The target is a manganese ABC transporter ATP-binding protein from Pseudomonadota.

Target sequence: MAPLSVKDLSCRYTRQNNYALRDISFTAKAGTITGVLGPNGAGKSTFLKSILDLLPHEGSVKFFDGTLAKNRQKIAYIPQRSSVDWDFPVSALDVCLMGLYPRIGWLRRISKAHKEEAMHYLEQVKLQDFAHRQIGALSGGQQQRVFMARALAQQAELFLLDEPMAGVDQKTQTLLFDLFSDLKQKGKTMLIIHHNLQAASAHFDHILLLNQTLVAQGAPEQALSEDAINRAYSPIEA

Starting nanobody, numbered sequentially along the chain: DVQLQASGGGSVQAGGSLRLSCVASQNIRTFGFMGWYRQVPGSQRERVALIAEDSTLYAGSVEGRFTISRDNAKNSIYLQMNNLKPEDSAVYYCRAHRRTDYWGQGTQVTVSS

Computed backbone of the complex, before any changes:
């Protein structure tokens, strides 16, 4: 069963009749990295939020053998950093521990063993020395790696990432792409909202090129053809 | 009407650098993207680099050697060409895309070995 299957997904802007997305169909192949690209206003984040039932939408979305609710433990969501309340009084360790709750239950007390497990995941993203730092006091690259540690702690099979490279330095981007490549080699599946066309050609197995509709999809060479780019990056207003 | 004026071409030895400029007669923020293309006589025009907002895309043959940039205040895009090779010799054209394409007149780049 495919990790993600989307059929005829449509989503309207709140308080408007205009569609943010219209008739998107796509199936993620297991063990692949899919990039979602397009101009600003293309509906890339709306797409991710709609498939997670965070926004009302038309169409159907299936995860693996069923619904989001049945498969929630297998699915990790990493939001845009700009959408997070960085003033919230939690440490990097606290955020990473939240990744364990889908497996251990929200009513369980956090044990010393659980804290040691979370430290292990922070170590995988090279943040063990910042475990007790409040999340707003971390750099943008460190903040992103905390969310990666939380996703690893969940032991997810499908990763949904909203602009993970935005606002982080080149060294962190390299570390994150290396981590994504490692996860792919372990059979994990990823869907990544991404902005830069160049990185898409180097890092993704499959591309969805969006501009409110699915303009093109396929391997980077096919999805980023001259015709596809012409259609996707034409100004929408008449 | 949109007019694009390309400049900065010339002759250089292999390993050298050149910087191309393209000035638009209109606000370049109104285009979906702009880019640089090149053509050798008898061949089709090929894409060298594109820029859309802050997103860029390069041909594999120039990746790591060429850098496209844009300056909205000057209504201009640029192509910094480093470590030039004889096979980079061509007429370079700038392109701006909205619903139709607008092309500059081209500027010759010649790289000698």
């Amino acid at each position: 069963m495919a990790p993600l299957s989307v059929k005829d997904l449509s989503c309207r802007y709140t308080r408007q009749n205009n569609y943010a997305l219209r008739d998107i169909s796509f199936t993620a192949k297991a063990g692949t990295i899919t990039g979602v690209l397009g101009p600003n206003g293309a509906g890339k984040s709306t797409f991710l939020k709609s498939i997670l039932d965070l926004l009302p939408h038309e169409g159907s979305v299936k995860f693996f053998d069923g619904t989001l609710a049945k498969n929630r433990q297998k699915i990790a969501y990493i939001p845009q950093r700009s959408s997070v309340d960085w003033d919230f009084p939690v440490s990097a360790l606290d955020v990473c521990l939240m990744g364990l709750y889908p497996r251990i239950g929200w009513l369980r007390r956090i044990s010393k063993a659980h804290k040691e497990e979370a430290m292990h995941y922070l170590e995988q993203v090279k943040l063990q020395d910042f475990a007790h730092r409040q999340i707003g006091a971390l750099s943008g690259g460190q903040q992103q790696r905390v969310f990666m540690a939380r996703a690893l702690a969940q032991q997810a099979e499908l990763f949904l990432l909203d602009e993970p490279m935005a606002g982080v330095d080149q060294k962190t981007q390299t570390l994150l792409f290396d981590l994504f490549s490692d996860l792919k080699q372990k059979g994990k599946t990823m869907l990544i909202i991404h902005h830069n066309l160049q990185a898409a050609s180097a890092h993704f197995d499959h591309i969805l090129l969006l501009n409110q509709t699915l303009v093109a999809q396929g391997a980077p060479e096919q999805a980023l053809s001259e015709d596809a780019i012409n259609r996707a990056y034409s100004p929408i207003e008449a | 009407d949109v007019q694009l004026q390309a400049s900065g071409g010339g002759s250089v030895q292999a390993g050298g650098s050149l910087r191309l400029s393209c000035v638009a007669s209109q606000n370049i923020r109104t285009f979906g993207f702009m880019g640089w293309y090149r053509q050798v006589p008898g061949s089709q025009r090929e894409r060298v680099a594109l820029i859309a907002e802050d997103s860029t895309l390069y041909a594999g043959s120039v990746e790591g050697r060429f850098t496209i940039s844009r300056d909205n205040a000057k209504n201009s895009i640029y192509l910094q060409m480093n470590n030039l090779k004889p096979e980079d010799s061509a007429v370079y054209y700038c392109r701006a895309h909205r619903r139709t394409d607008y092309w500059g007149q081209g500027t010759q780049v010649t790289v000698s070995s």

Every structure and outcome here is a computed prediction, not a laboratory measurement.

## R95K

The binder's R95, in CDR3, forms a salt bridge with the target's E226 and a hydrogen bond to its N230. Is predicted binding better after R95K, or not?

Better, yes, and this variant becomes the incumbent, the best design so far. Lysine keeps both interactions, while the binder's H97 gains packing on target S234 and its F33 leaves target Y233. The smaller cation may fit more easily, though the contacts give no clear reason.

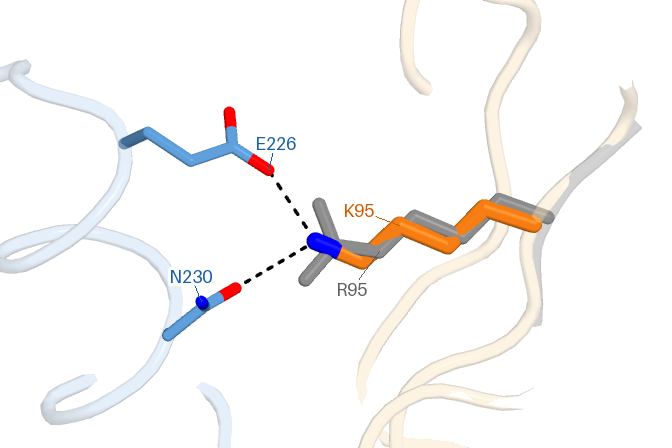
R95K beside target E226 and N230, with the old side chain gray, the new one orange and target residues blue. Only one of the repeated predictions is pictured each time, with dashes for its possible hydrogen bonds; the text goes by what most predictions agree on, which may be fewer bonds.

## D54S, T56I and R99N

In CDR2, binder D54 grazes target H195 and T56 makes a backbone-to-backbone hydrogen bond with target Q198. In CDR3, R99 pairs with target E237. Does modelled binding get worse or better with D54S, T56I and R99N?

Worse, most likely. All three new residues only brush the target, and both the backbone bond and the salt bridge disappear. The blame cannot be assigned to any one mutation.

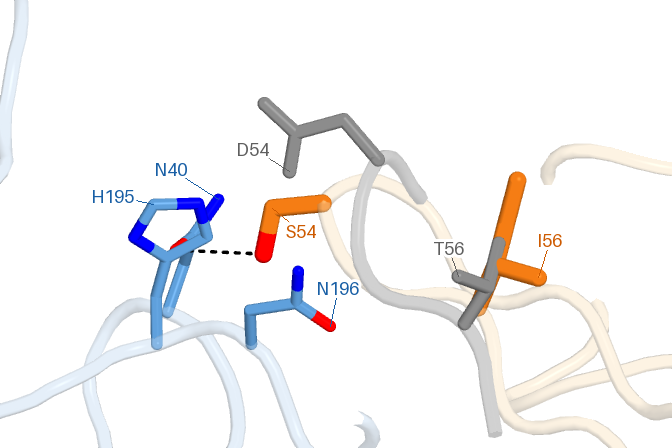
T56I and D54S with target N40, H195 and N196.

## D54Y

The incumbent's D54 sits at the edge of target H195. Is the D54Y version predicted to be a better binder?

No, a far poorer one. Tyrosine packs against target N40 and H195, but binder E53 loses its hydrogen bond to N40 and binder H97 leaves target S234. The large ring probably disturbs how the binder sits, despite adding contact.

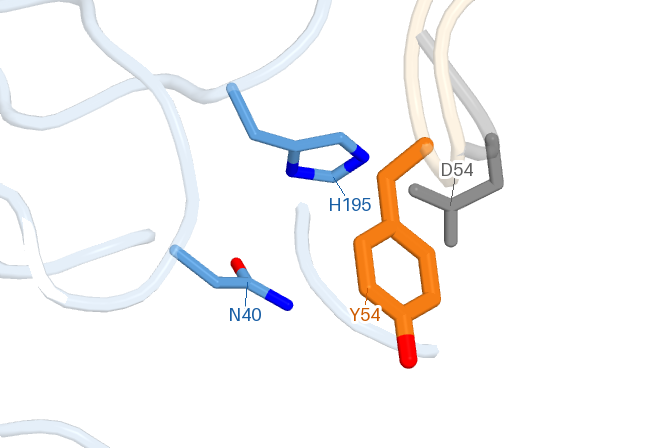
D54Y with target N40 and H195.

## E53Y and D54L

Binder E53 hydrogen-bonds to target N40 and rests against it, next to the lightly engaged D54. Would you expect E53Y with D54L to help the binder engage?

No, the pair is predicted to hinder it severely, and no reliable bound arrangement emerges. Two bulky, more hydrophobic residues may suit this polar patch poorly, but there are no dependable contacts to check.

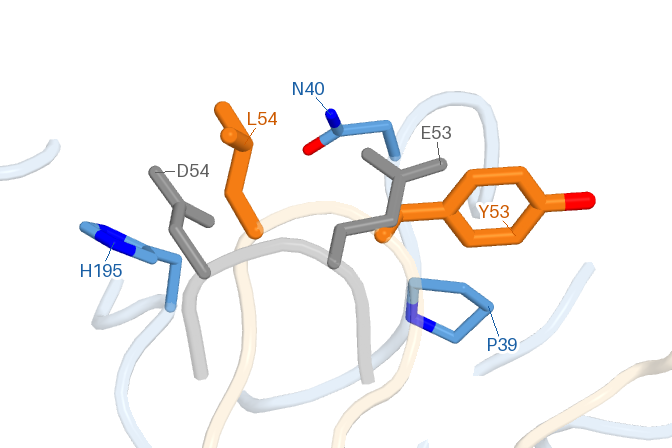
E53Y and D54L with target P39, N40 and H195.

## T30F and R99W

Binder T30, in CDR1, skims target P235, while R99 has its salt bridge to target E237. Is T30F with R99W an upgrade or a downgrade?

A large predicted downgrade. F30 finds no stable partner. W99 lies against target P235, I236 and E237, but the salt bridge goes, as does binder R98's backbone bond to target S234. One or both rings may unsettle the loops.

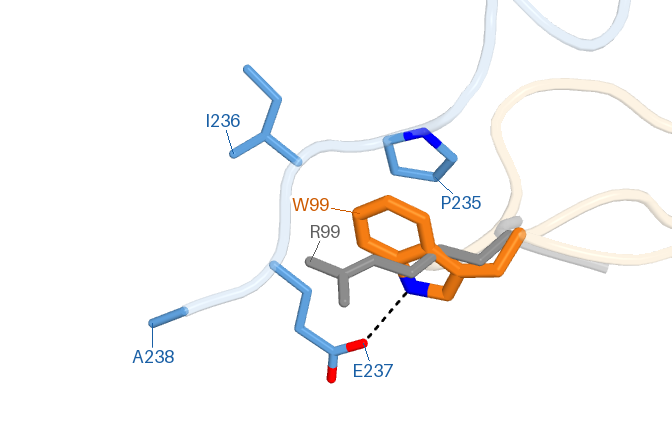
R99W with target P235, I236, E237 and A238.

## D101T

Binder D101, in CDR3, makes only marginal contact with target N230. Is predicted binding better after D101T?

It is much worse, with no trustworthy placement of the binder. So faint a contact cannot explain this. Threonine's branched side chain might alter the shape of CDR3.

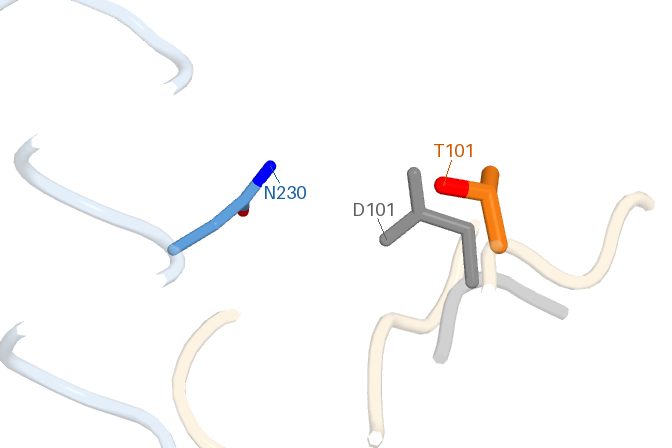
D101T with target N230.

## R98K

Binder R98 packs against target P235 and bonds through its backbone to target S234. Does R98K make modelled binding worse or better?

Most likely neither, so the incumbent stays. Lysine preserves both contacts, presumably because neither requires arginine's guanidinium tip.

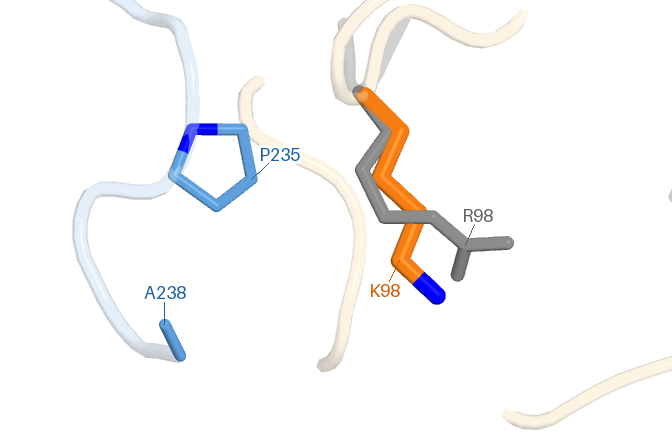
R98K with target P235 and A238.

## Y58T

Binder Y58, in CDR2, rests on target Q198 and hydrogen-bonds to it through the backbone. Does Y58T give a better binder than the incumbent?

No, they are predicted to be on par, and the mutation is not kept. Threonine gives up the packing but retains the backbone bond, suggesting that the tyrosine ring contributes little.

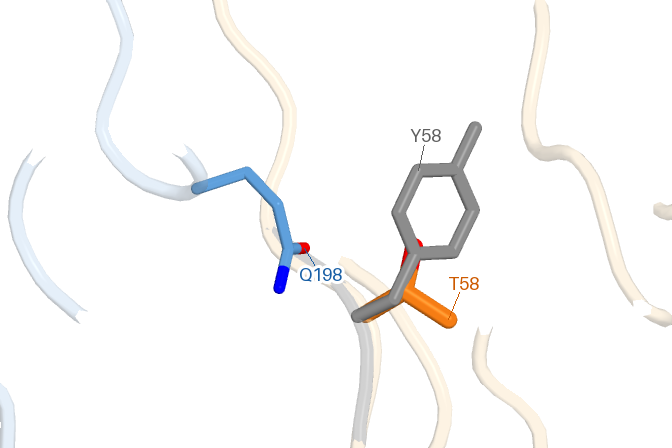
Y58T with target Q198.

## T56S

Binder T56 pairs its backbone with that of target Q198. Would you expect T56S, which removes one methyl group, to help?

No, it should greatly hinder engagement in the model. The backbone bond is lost, and serine merely grazes target N196 and Q198. Farther away, the binder's framework residue R47 loses its salt bridge to target E226. Isoleucine also lacked the backbone bond, so threonine's combination of branching and a hydroxyl may hold this segment in place.

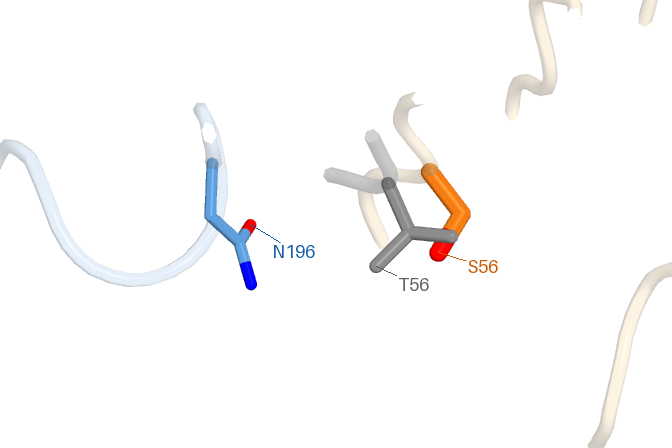
T56S with target N196.

## T30I, E53G and K95R

Binder T30 skims target P235, E53 bonds to target N40, and K95 engages target E226 and N230. Are T30I, E53G and K95R together an upgrade or a downgrade?

Neither; the prediction is a sideways move, and the incumbent stands. The binder shifts, with I30 still skimming P235, G53 brushing target Y233 and R95 keeping only the salt bridge. Binder D54 takes over the bond to N40, which may help offset the losses.

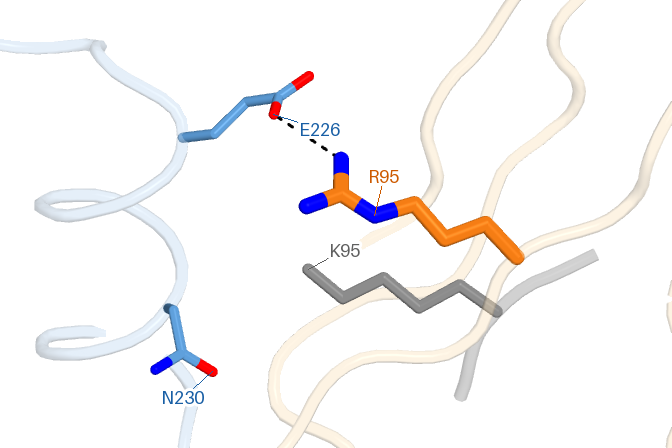
K95R with target E226 and N230.

## E53Q, Y58H and D101S

Binder E53 contacts target N40, Y58 lies on target Q198, and D101 just reaches target N230. Is predicted binding better after E53Q, Y58H and D101S, or not?

Better, yes, and all three enter the incumbent. Q53 packs against target Y233, H58 adds a side-chain hydrogen bond to Q198 alongside its backbone bond, and S101 has no lasting contact. Removing two negative charges may also suit a surface bearing the target's E226 and D227.

No mutation can take sole credit. Still, neither acid is indispensable, so the earlier D101T result probably reflects more than lost charge.

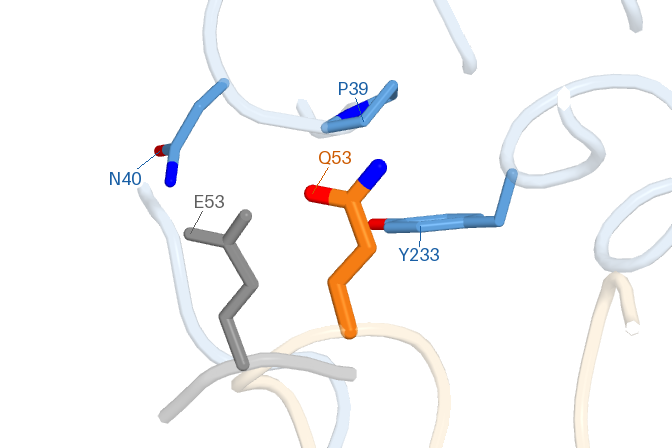
E53Q with target P39, N40 and Y233.

## S55K, T56R and H58Q

Binder S55 packs on target L197 and bonds to its backbone, while T56 and H58 bond to target Q198. Does modelled binding get worse or better with S55K, T56R and H58Q?

Worse, most likely. The binder moves, and K55 forms a salt bridge with target E163 but also approaches the like-charged target K44. R56 and Q58 make only glancing contacts. One new ion pair apparently cannot replace the hydrogen bonds to L197 and Q198.

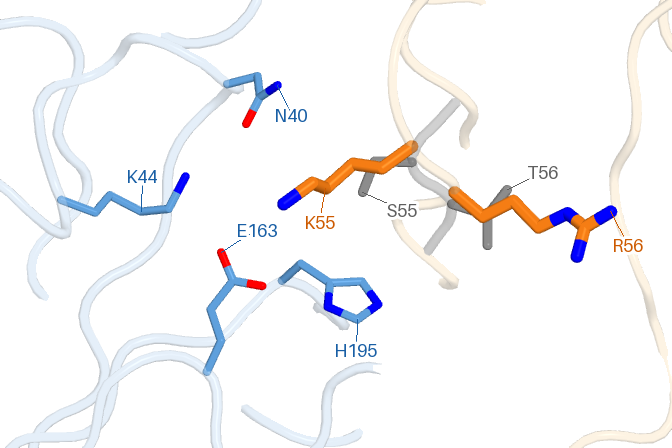
S55K and T56R with target N40, K44, E163 and H195, the old binder laid onto the new pose.

## H97R and R99S

Binder H97 packs against target N230, and R99 now only brushes target E237. Is the version with H97R and R99S a better binder than the incumbent?

Yes, it is predicted to be, and both mutations carry forward. R97 keeps the packing and reaches target D227 with a salt bridge, while S99 has no steady partner. Positive charge seems better placed at 97, although the two mutations are not tested separately.

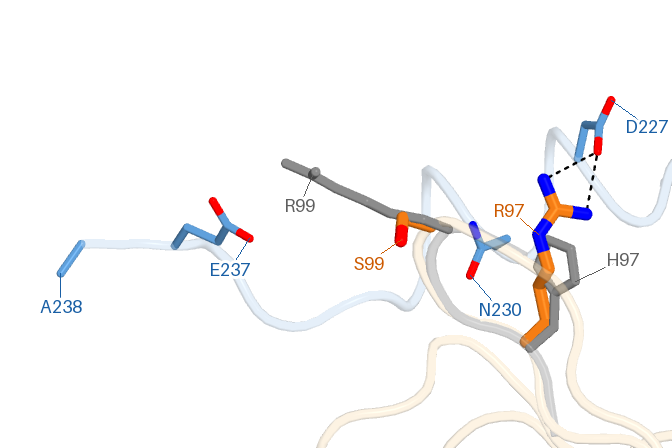
H97R and R99S with target D227, N230, E237 and A238.

## R29P, D54L and S55N

Binder R29, in CDR1, grazes target P235. D54 now hydrogen-bonds to target H195, and S55 holds target L197. Would you expect R29P, D54L and S55N to help?

No, they are predicted to hinder engagement badly. The binder shifts and none of the new residues keeps a stable contact. Binder T56 loses its backbone bond to target Q198, and H58 its side-chain bond. CDR2 appears to come loose, though the proline could also contribute.

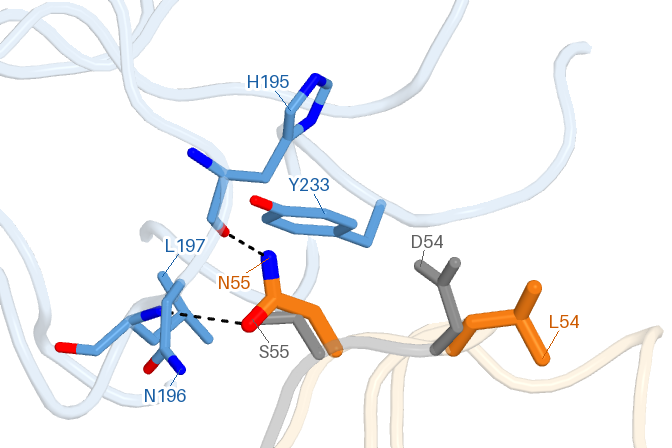
S55N and D54L with target H195, N196, L197 and Y233.

## F33H

Binder F33, in CDR1, lies against E226, I229 and N230 on a target helix. Is F33H an upgrade or a downgrade?

A predicted downgrade. Histidine still packs on I229 and N230 and adds a hydrogen bond to N230, but it leaves E226, and binder R97 loses its bridge to target D227. The smaller, polar ring probably covers the helix less well.

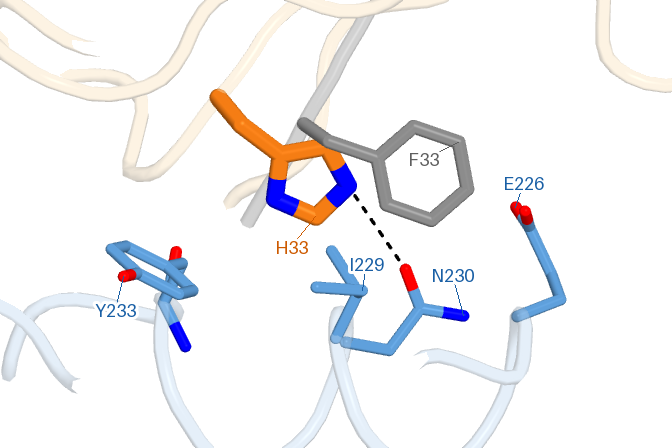
F33H with target E226, I229, N230 and Y233.

## G32A, S55M and L57M

Binder G32 lightly touches target N230, Y233 and S234. S55 bonds to the backbone of target L197, and L57 packs on target L197 and Q198. Is predicted binding better after G32A, S55M and L57M?

It is far worse. A32 presses closer to the same three residues, M55 packs on target L197, I229 and Y233, and M57 trades Q198 for target L224. Position 55 loses its hydrogen bond, as does the side chain of binder H58 with Q198. The added bulk may crowd out these polar contacts.

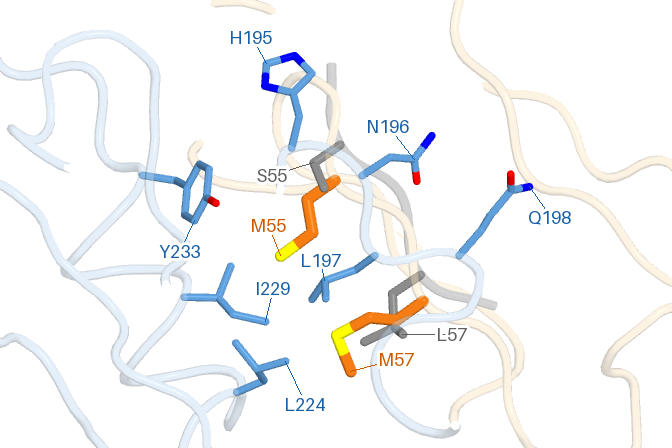
S55M and L57M with target H195, N196, L197, Q198, L224, I229 and Y233.

## F33N

The incumbent's F33 covers target E226, I229 and N230. Does F33N make modelled binding worse or better?

Much worse, most likely. Asparagine scarcely reaches those residues, and the binder's Y37 and R47 both lose their bonds to E226. New contacts from binder N27 and R29 to target E237 and I236 do not compensate. The decline from phenylalanine to histidine to asparagine suggests a need for a large nonpolar ring.

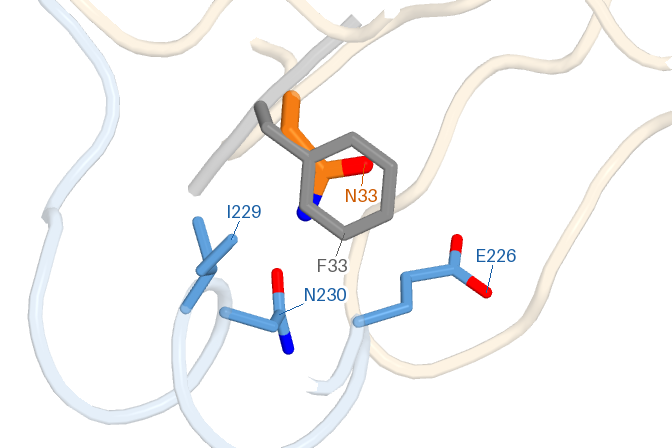
F33N with target E226, I229 and N230.

## What the predictions favor

The best design carries E53Q, Y58H, R95K, H97R, R99S and D101S, and is predicted to bind far better than the starting nanobody.

Final sequence: DVQLQASGGGSVQAGGSLRLSCVASQNIRTFGFMGWYRQVPGSQRERVALIAQDSTLHAGSVEGRFTISRDNAKNSIYLQMNNLKPEDSAVYYCKARRSTSYWGQGTQVTVSS

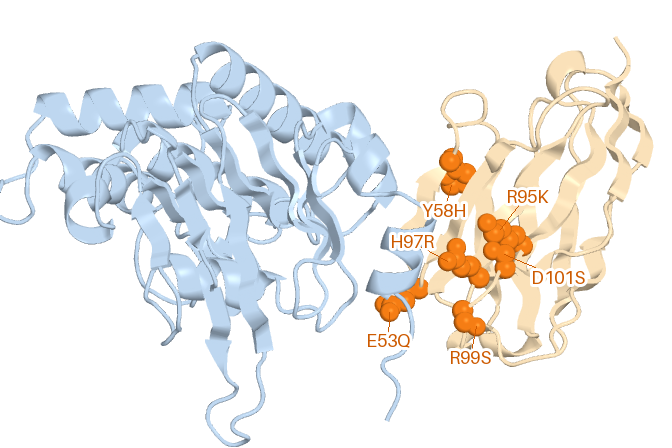
The final complex, with the target pale blue, the binder pale orange and side chains that differ from the start as orange spheres.

On the target helix running from E226 to Y233, the predictions favor a hydrophobic center with charged and polar partners around it. Binder F33 and L50 cover target I229, while binder A52 and Q53 meet target Y233. The binder's K95 and R47 pair with target E226, its Y37 adds a hydrogen bond there, and its R97 pairs with target D227.

Along target H195 to Q198, they favor compact hydrogen-bonding residues at binder D54, S55 and T56, followed by L57 for packing and H58 and E63 for bonds to Q198. Binder position 98 accepts arginine or lysine, and the best design has serine at both 99 and 101.

They disfavor a smaller polar residue at binder 33, tyrosine at 54, serine at 56 and threonine at 101. Combinations with bulky replacements at 54 or 55 also fare poorly, and extra packing is repeatedly a poor trade when existing hydrogen bonds are lost.